Minibinder against a DUF4440 domain-containing protein: mutants and their predicted effects, one by one

The surface this binder covers belongs to a DUF4440 domain-containing protein from Pseudomonadota. It combines one face of a helix with a strand whose backbone is free to pair with another strand. The binder is a 64-residue minibinder. Nothing here was measured: the structures, and every statement about binding, come from computational prediction.

Target sequence: MPTTDKMRRPLAMAACVLLMVAGSGCTTTPPVRVSQPLPCDRPGNNCVNDLMQALEDWKDAYNSRDARRLQQLYAPGALITDDEYTAVPLSGNALPEFFEQMAERPTARMRWIVGNLKLFGDTAVRSGQYEFTEQADGRTMDRPARYSFAYQRIEGRWLIVLQHSTVRP
Starting binder: MIIEAKDIDDVFYKFADKKNVKPADAVLVERGGKYYIYVKEGKNYIPNVESQKGKPVYELTKLN

Predicted complex (target, then binder):
């Protein structure tokens, strides 16, 4: 039987090659991209772009009529008040049904009209006006509404922690 | 730049008009009681020249 000596020679040469390949790990840089975005008060932060993307994502999710897509934009324990659906804040187990009810209106769409963005730490507030449109009896009905969305950055994502919406002329 | 305006929304629309920027391509950002404007260029919002220098583009001033 050949022979641990022959296996040892290839192993020794393979070990040197493996060390040089593992020593190629000497040229392997560790991941330098960490999930620690800059605070919004530091130069070079990306907070405005990230938040404007979060607003675009909400619009796209709403207009897709996909309840799960909407729900994914909200933090656990988010509070929702909407004068069309409830006089008290919705949270917890009530949120999936709220999003499903929104999605059951197949012609409903929204667009952002105007708003400001307040930044402080890992919190942001977007407040302003958006507009809902919907087909009813062959007509397009427009409903302007006022909104306040509070966002918190959680594990690098801006998630909605509070939404208030009320219909206003 | 200093914009005479009735309210915050008016600042936004007057800025967009003066700079020939579509309103949908701009955002008014409040930080520390001062206002900055970011304008969409491509897929990113970039602060306007004044905001890039950390200067507000609007300070609320009562017009009397």
């Amino acid at each position: 039987m050949p022979t641990t000596d022959k296996m040892r020679r290839p192993l020794a040469m393979a070990a040197c090659v493996l060390l040089m390949v593992a020593g190629s790990g000497c040229t392997t840089t560790p991941p330098v991209r960490v999930s620690q975005p800059l605070p919004c008060d530091r130069p070079g932060n990306n907070c405005v772009n990230d938040l404007m993307q979060a607003l675009e994502d909400w619009k796209d999710a709403y207009n897709s009529r996909d309840a799960r897509r909407l729900q994914q934009l909200y933090a656990p324990g988010a509070l929702i008040t909407d004068d069309e659906y409830t006089a008290v804040p919705l949270s917890g187990n009530a949120l999936p049904e709220f999003f499903e009810q929104m999605a059951e209106r197949p012609t409903a769409r929204m667009r952002w009209i105007v708003g400001n963005l307040k930044l402080f730490g890992d919190t942001a507030v977007r407040s302003g006006q958006y507009e809902f449109t919907e087909q009813a009896d062959g007509r397009t009905m427009d409903r302007p509404a006022r909104y306040s969305f509070a966002y918190q950055r959680i594990e690098g994502r801006w998630l909605i922690v509070l939404q208030h919406s009320t219909v206003r002329p | 730049m200093i914009i005479e305006a009735k309210d915050i929304d008016d600042v936004f629309y007057k800025f967009a008009d003066k700079k020939n920027v579509k309103p949908a391509d701009a955002v008014l950002v409040e930080r520390g009681g001062k206002y900055y404007i970011y304008v969409k260029e491509g897929k990113n919002y970039i602060p306007n020249v004044e905001s890039q220098k950390g200067k507000p583009v609007y300070e609320l001033t009562k017009l009397n």

On the target, the helix offers V48, N49 and M52, and the strand offers V114, L117, K118 and L119. In the starting model, F12 and Y13 on the binder's first helix both rest on V114. The binder's second strand does much of the work. The backbones of L28 and E30 hydrogen-bond with the target strand, V27 sits on M52, V29 covers V48, L117 and L119, and E30 forms a salt bridge with K118. On later strands, Y38 sits against V48, while Y45 touches M52 and hydrogen-bonds to N49 through its backbone.

Each mutant below is compared with the parent, meaning the best design up to that point. Before reading on in each paragraph, try to guess the outcome from the edit and the old contacts.

1. The first edit is Y38R, on the binder's third strand. In the parent, Y38 lays its aromatic ring against V48 on the target helix. The mutant is predicted to destabilize the complex, so the parent stays as it was. The model no longer gives a reliable placement for the binder, so there are no new contacts to read. A likely reason is that a charged side chain is a poor partner for greasy V48.

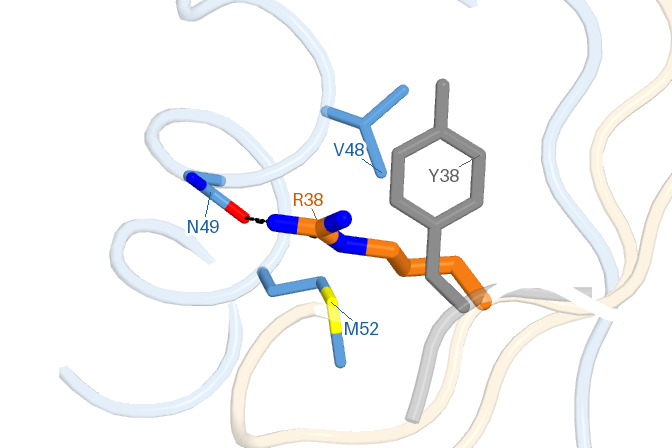
Close-up of Y38R, with the old side chain in gray, the new one in orange and target residues V48, N49 and M52 in blue. Dashes in these pictures mark polar contacts in a single prediction; the text counts only contacts that most of the models share.

2. Y13R is an edit on the first helix, where Y13 rests on V114 of the target strand. This one is predicted to be tolerated, with the complex ranking about level with the parent, which is kept. R13 makes no lasting contact with the target. The touch between Y13 and V114 therefore seems to be worth little by itself, perhaps because F12 covers the same valine.

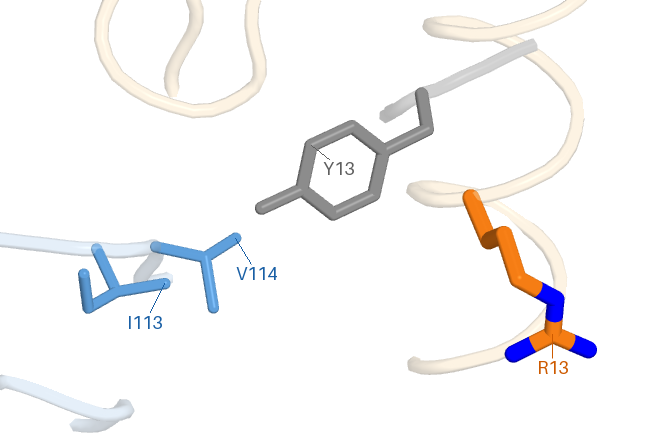
Close-up of Y13R, with target residues I113 and V114.

3. E30K reverses a charge in the middle of the second strand. E30 pairs through its backbone with L117 and L119, and its side chain lies on K118 and forms a salt bridge with it. The edit is predicted to destabilize the complex, and the parent is unchanged. The binder's placement becomes unreliable in the model. The probable cause is simple: a lysine facing K118 swaps attraction for repulsion.

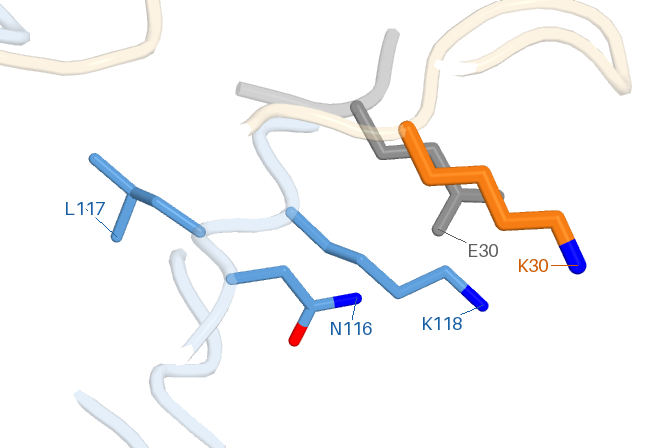
Close-up of E30K, laid onto the earlier design's pose, with target residues N116, L117 and K118.

4. R31Q sits next door, at a residue that only grazes C40 and L119 of the target. The mutant is predicted to stabilize the complex, by a plain margin, and becomes the new parent. The Q31 side chain hydrogen-bonds to the backbone of C40 and R42 and lies against D41 and L119. Nearby, Y36 and Y38 now touch P43, and the Y38 side chain hydrogen-bonds to the backbone of G44. One plausible reason is that the edit removes a positive charge from the neighborhood of the target's own R42.

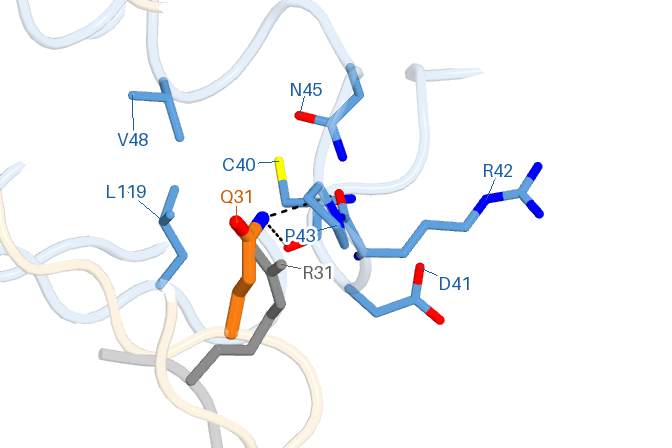
Close-up of R31Q, with target residues C40, D41, R42, P43, N45, V48 and L119.

5. V29K places a charge in the second strand, where V29 nestles against V48 and L117. This edit is predicted to be severely damaging, and the parent carries on without it. No trustworthy placement of the binder survives. Lysine probably fails here because its charge would have to sit among greasy target side chains.

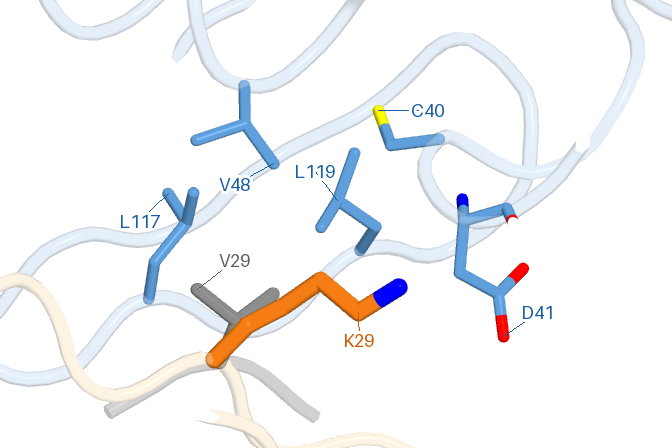
Close-up of V29K, with target residues C40, D41, V48, L117 and L119.

6. With F12R the edits return to the first helix, where F12 rests on V114. The mutant is predicted to be advantageous, again by a plain margin, and it replaces the parent. R12 still lies on V114, and its side chain also hydrogen-bonds to N116 and to the backbone of G115. L28 loses its touch on N116. Arginine likely suits this spot because it can cover the valine and also satisfy polar groups beside it, which phenylalanine cannot do.

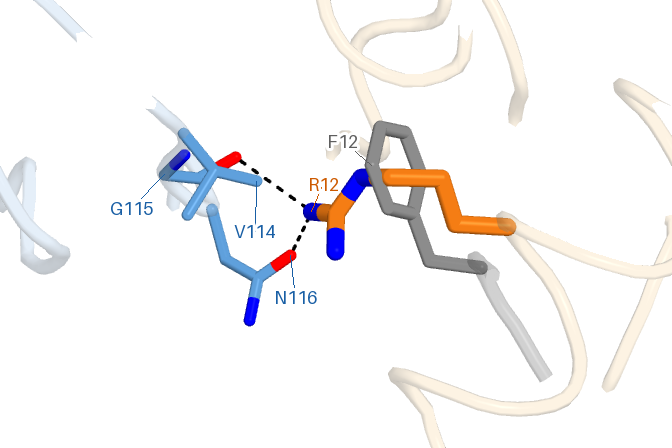
Close-up of F12R, with target residues V114, G115 and N116.

7. E30G strips the side chain from E30, the residue that pairs with L117 and L119 and forms the salt bridge with K118. The modelled complex is strongly destabilized, and the edit is dropped. The binder has no dependable position in the prediction. Glycine offers K118 neither charge nor bulk, and its flexibility is a likely further handicap in a strand.

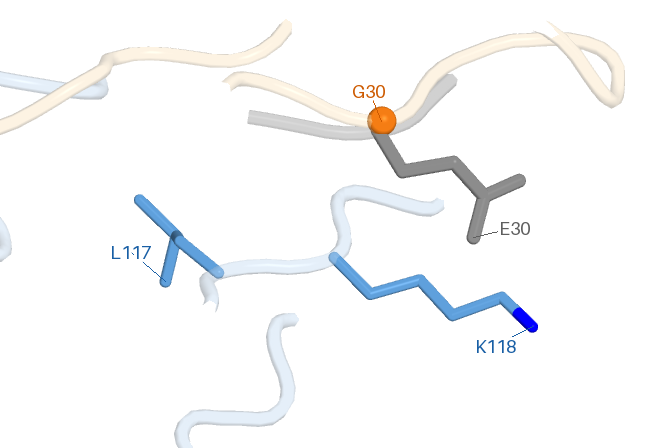
Close-up of E30G, laid onto the earlier design's pose, with target residues L117 and K118.

8. Q31E exchanges a neutral side chain for an acidic one of similar size. In the parent, Q31 hydrogen-bonds to the backbone of C40 and lies on L119. The edit is predicted to be tolerated: the ranking hardly moves, and the parent is retained. The binder shifts on the target, with E31 now against L38, P39 and L119. Y36 and Y38 reach L38, and Y38 also reaches N46. These new contacts may make up for the lost hydrogen bond, so that bond alone is unlikely to explain what glutamine does here.

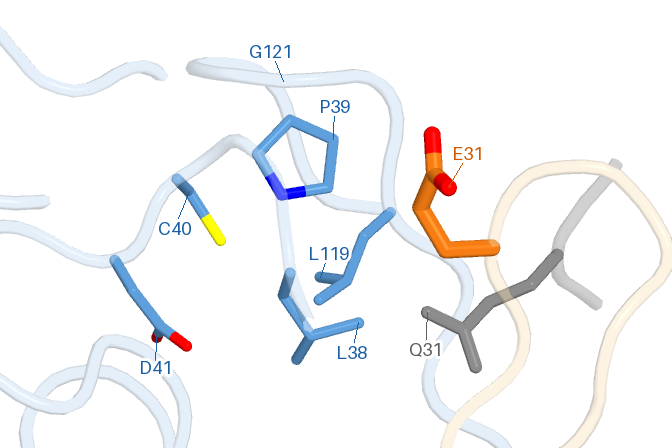
Close-up of Q31E, with target residues L38, P39, C40, D41, L119 and G121.

9. N20D changes a loop residue that has no lasting contact with the target. It is nevertheless predicted to be highly damaging, and the parent does not change. D20 makes no lasting contact either, and the one gain is N44 of the binder touching N49 of the target. Nothing in these contacts accounts for so large a loss. The edit adds a negative charge, but the model does not show why that should matter.

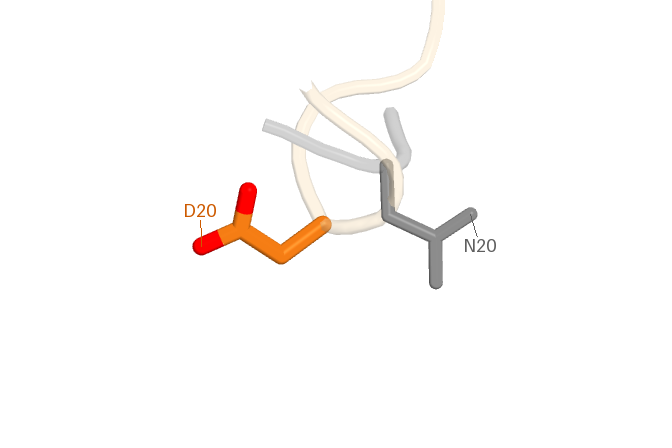
Close-up of N20D, with the old binder laid onto the new pose and no target residue near enough to draw.

10. V27F enlarges a residue in the second strand that sits on M52 of the target helix. The result is a large predicted destabilization of the complex, and V27 stays in the parent. On paper the contacts grow: F27 touches both M52 and R126, and Y45 gains a hydrogen bond to E56. More contacts do not mean a better design here. The extra bulk of phenylalanine is probably hard to accommodate at this position.

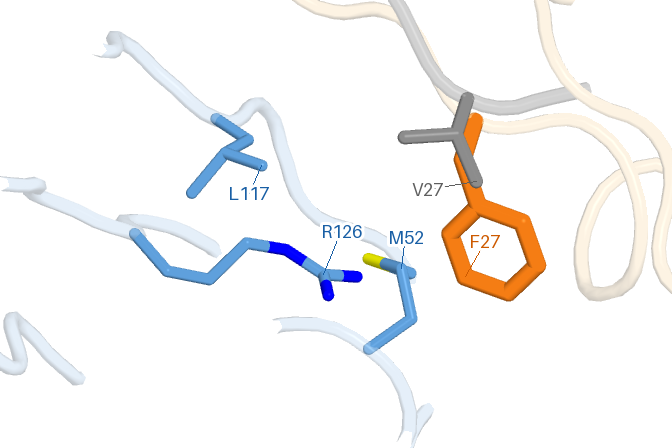
Close-up of V27F, with target residues M52, L117 and R126.

11. V29Y tests a large aromatic where V29 covers V48, L117 and L119. The edit is predicted to be severely damaging, so the parent keeps its valine. The model gives no reliable placement for the mutant. Tyrosine is much bulkier than valine and carries a polar hydroxyl, and size is the likelier problem in a spot that valine already fills.

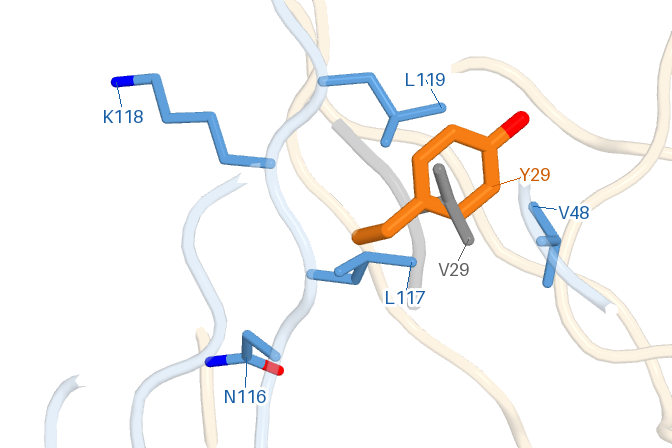
Close-up of V29Y, laid onto the earlier design's pose, with target residues V48, N116, L117, K118 and L119.

12. Y38V keeps a greasy side chain opposite V48 but gives up the aromatic ring. The prediction is a strongly destabilized complex, and the parent stands. V38 still touches V48, yet the whole binder shifts. Y45 loses both its backbone hydrogen bond to N49 and its contact with M52, while L28 gains N116. Valine is probably too small to do the job of the tyrosine ring.

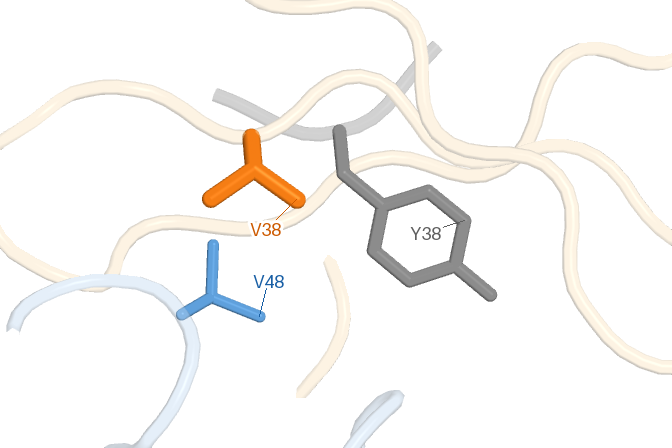
Close-up of Y38V, with the old binder laid onto the new pose and target residue V48.

13. L28G removes a side chain from the second strand, where the listed contact of L28 is a backbone pairing with L117. The mutant is predicted to destabilize the complex, and the parent is left alone. The pairing with L117 is still there, so its loss is not the explanation. The missing greasy side chain, or the added flexibility of glycine, is a reasonable suspect.

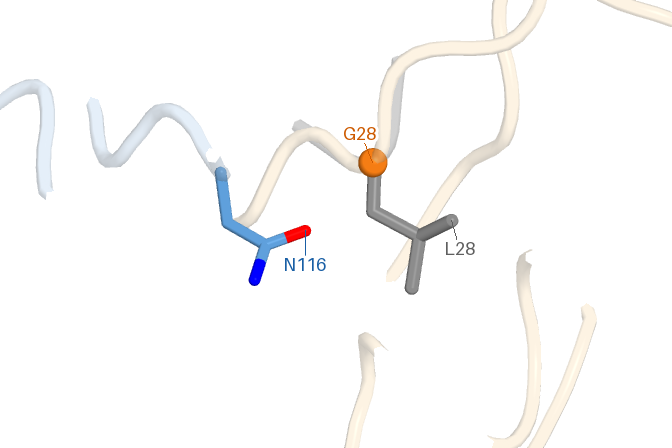
Close-up of L28G, with target residue N116.

14. R12Q shortens the side chain at position 12 and removes its charge. R12 lies on V114 and hydrogen-bonds to N116 and to the backbone of G115. The edit is predicted to be damaging, and R12 remains in the parent. Q12 has no lasting contact with the target. Other contacts appear, I8 on I113, L28 on N116 and a backbone pairing between G32 and D41, but they do not make up the difference. Glutamine is probably too short to replace arginine here.

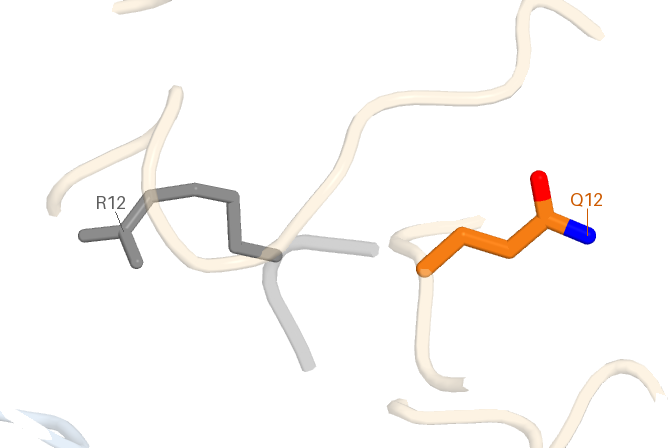
Close-up of R12Q, with the old binder laid onto the new pose and no target residue near enough to draw.

15. E50V is an edit on the fourth strand, at a residue with no lasting contact with the target. It is predicted to stabilize the complex by a large margin, and it becomes the new parent. V50 does not touch the target either. The gains are in a loop elsewhere on the binder: P23 reaches V114, and A24 touches W112 and pairs through its backbone with I113. Valine is at home in strands, so the edit may steady the binder's own fold, but the contacts do not show how its effect reaches the loop.

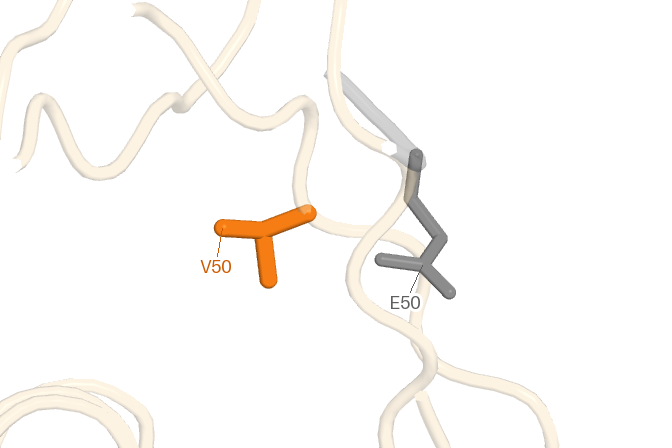
Close-up of E50V, with the old binder laid onto the new pose and no target residue near enough to draw.

16. Y38F is the gentlest change possible at position 38: the ring over V48 stays and only the hydroxyl goes. Even so, the mutant is predicted to destabilize the complex, and the parent keeps Y38. F38 touches V48 and also P43, while Q31 loses its hydrogen bond to the backbone of R42. The hydroxyl therefore seems to contribute something, although the contacts do not show directly what.

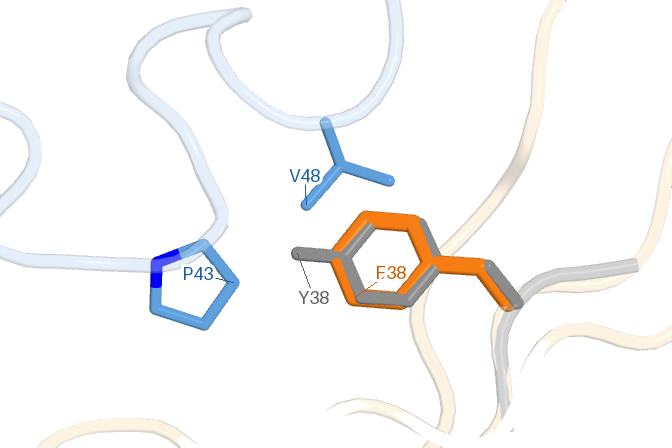
Close-up of Y38F, with target residues P43 and V48.

17. Y45Q replaces an aromatic on the fourth strand. Y45 sits on M52 and hydrogen-bonds to N49 through its backbone. The edit is predicted to be very damaging, and the parent holds. Q45 keeps that backbone hydrogen bond and touches V48, N49 and M52, so the count of neighbors is no guide. What is missing is the broad greasy ring, which is likely a better match for M52 than a polar amide.

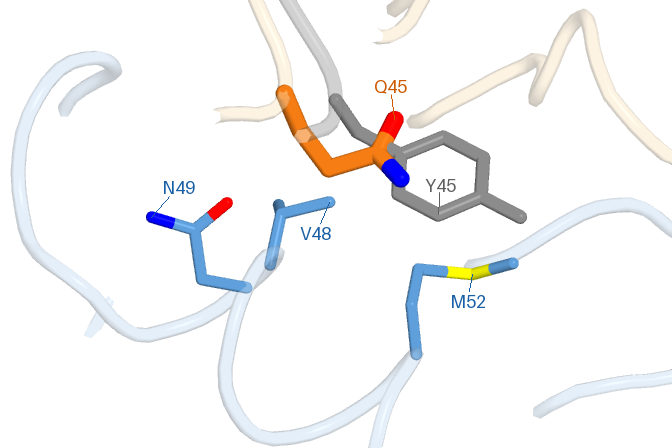
Close-up of Y45Q, with target residues V48, N49 and M52.

18. K19M swaps a charged residue for a greasy one on the first helix, away from any lasting target contact. The edit is predicted to be tolerated, with no real change in rank, and the parent is kept. M19 makes no lasting contact either, and A24 loses its touch on W112. With K19 clear of the interface, a small effect is unsurprising.

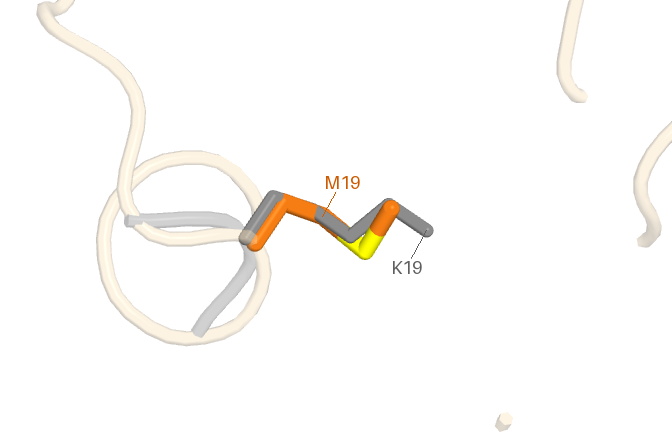
Close-up of K19M, with no target residue near enough to draw.

The best design overall is the E50V mutant, which also carries R31Q and F12R. It is predicted to be far better than the starting binder.

Final binder: MIIEAKDIDDVRYKFADKKNVKPADAVLVEQGGKYYIYVKEGKNYIPNVVSQKGKPVYELTKLN

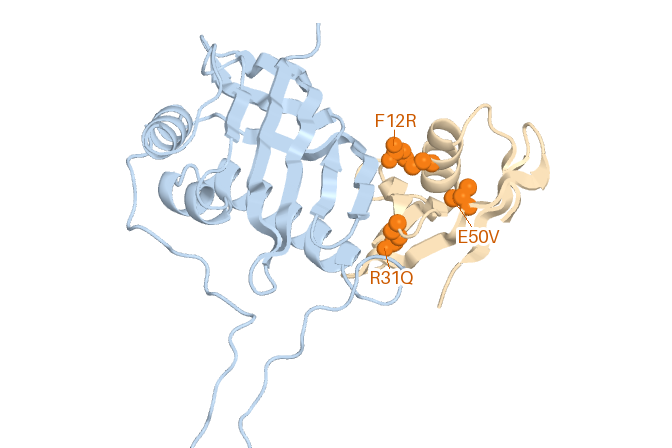
The whole final complex, with the target in pale blue, the binder in pale orange and the side chains that differ from the start as orange spheres.

What does this target want from a binder? The predictions favor a second strand that pairs with the target strand at L117 and L119. Within it, V27 and V29 should stay small and greasy: a larger aromatic is predicted to fail at either position, and a charge fails at V29. L28 needs its side chain, not just its backbone. Position 30 calls for an acid facing K118, since both lysine and glycine are costly there.

Around that strand, Y38 and Y45 should stay tyrosine. At Y38, arginine, valine and even phenylalanine all lose ground; at Y45, only glutamine was tried. Position 12 favors arginine, long enough to cover V114 and reach G115 and N116. Position 31 favors glutamine over arginine, with glutamate about as good. Y13 and K19 look like places with some freedom.

Two lessons concern residues that never touch the target. E50V brings the largest predicted gain and N20D a severe loss, so positions outside the interface deserve attention too, even when the contacts cannot say why. Avoid charge or extra bulk in the greasy patch by V48 and L117, avoid glycine in the pairing strand, and do not take a longer list of contacts as proof of a better design.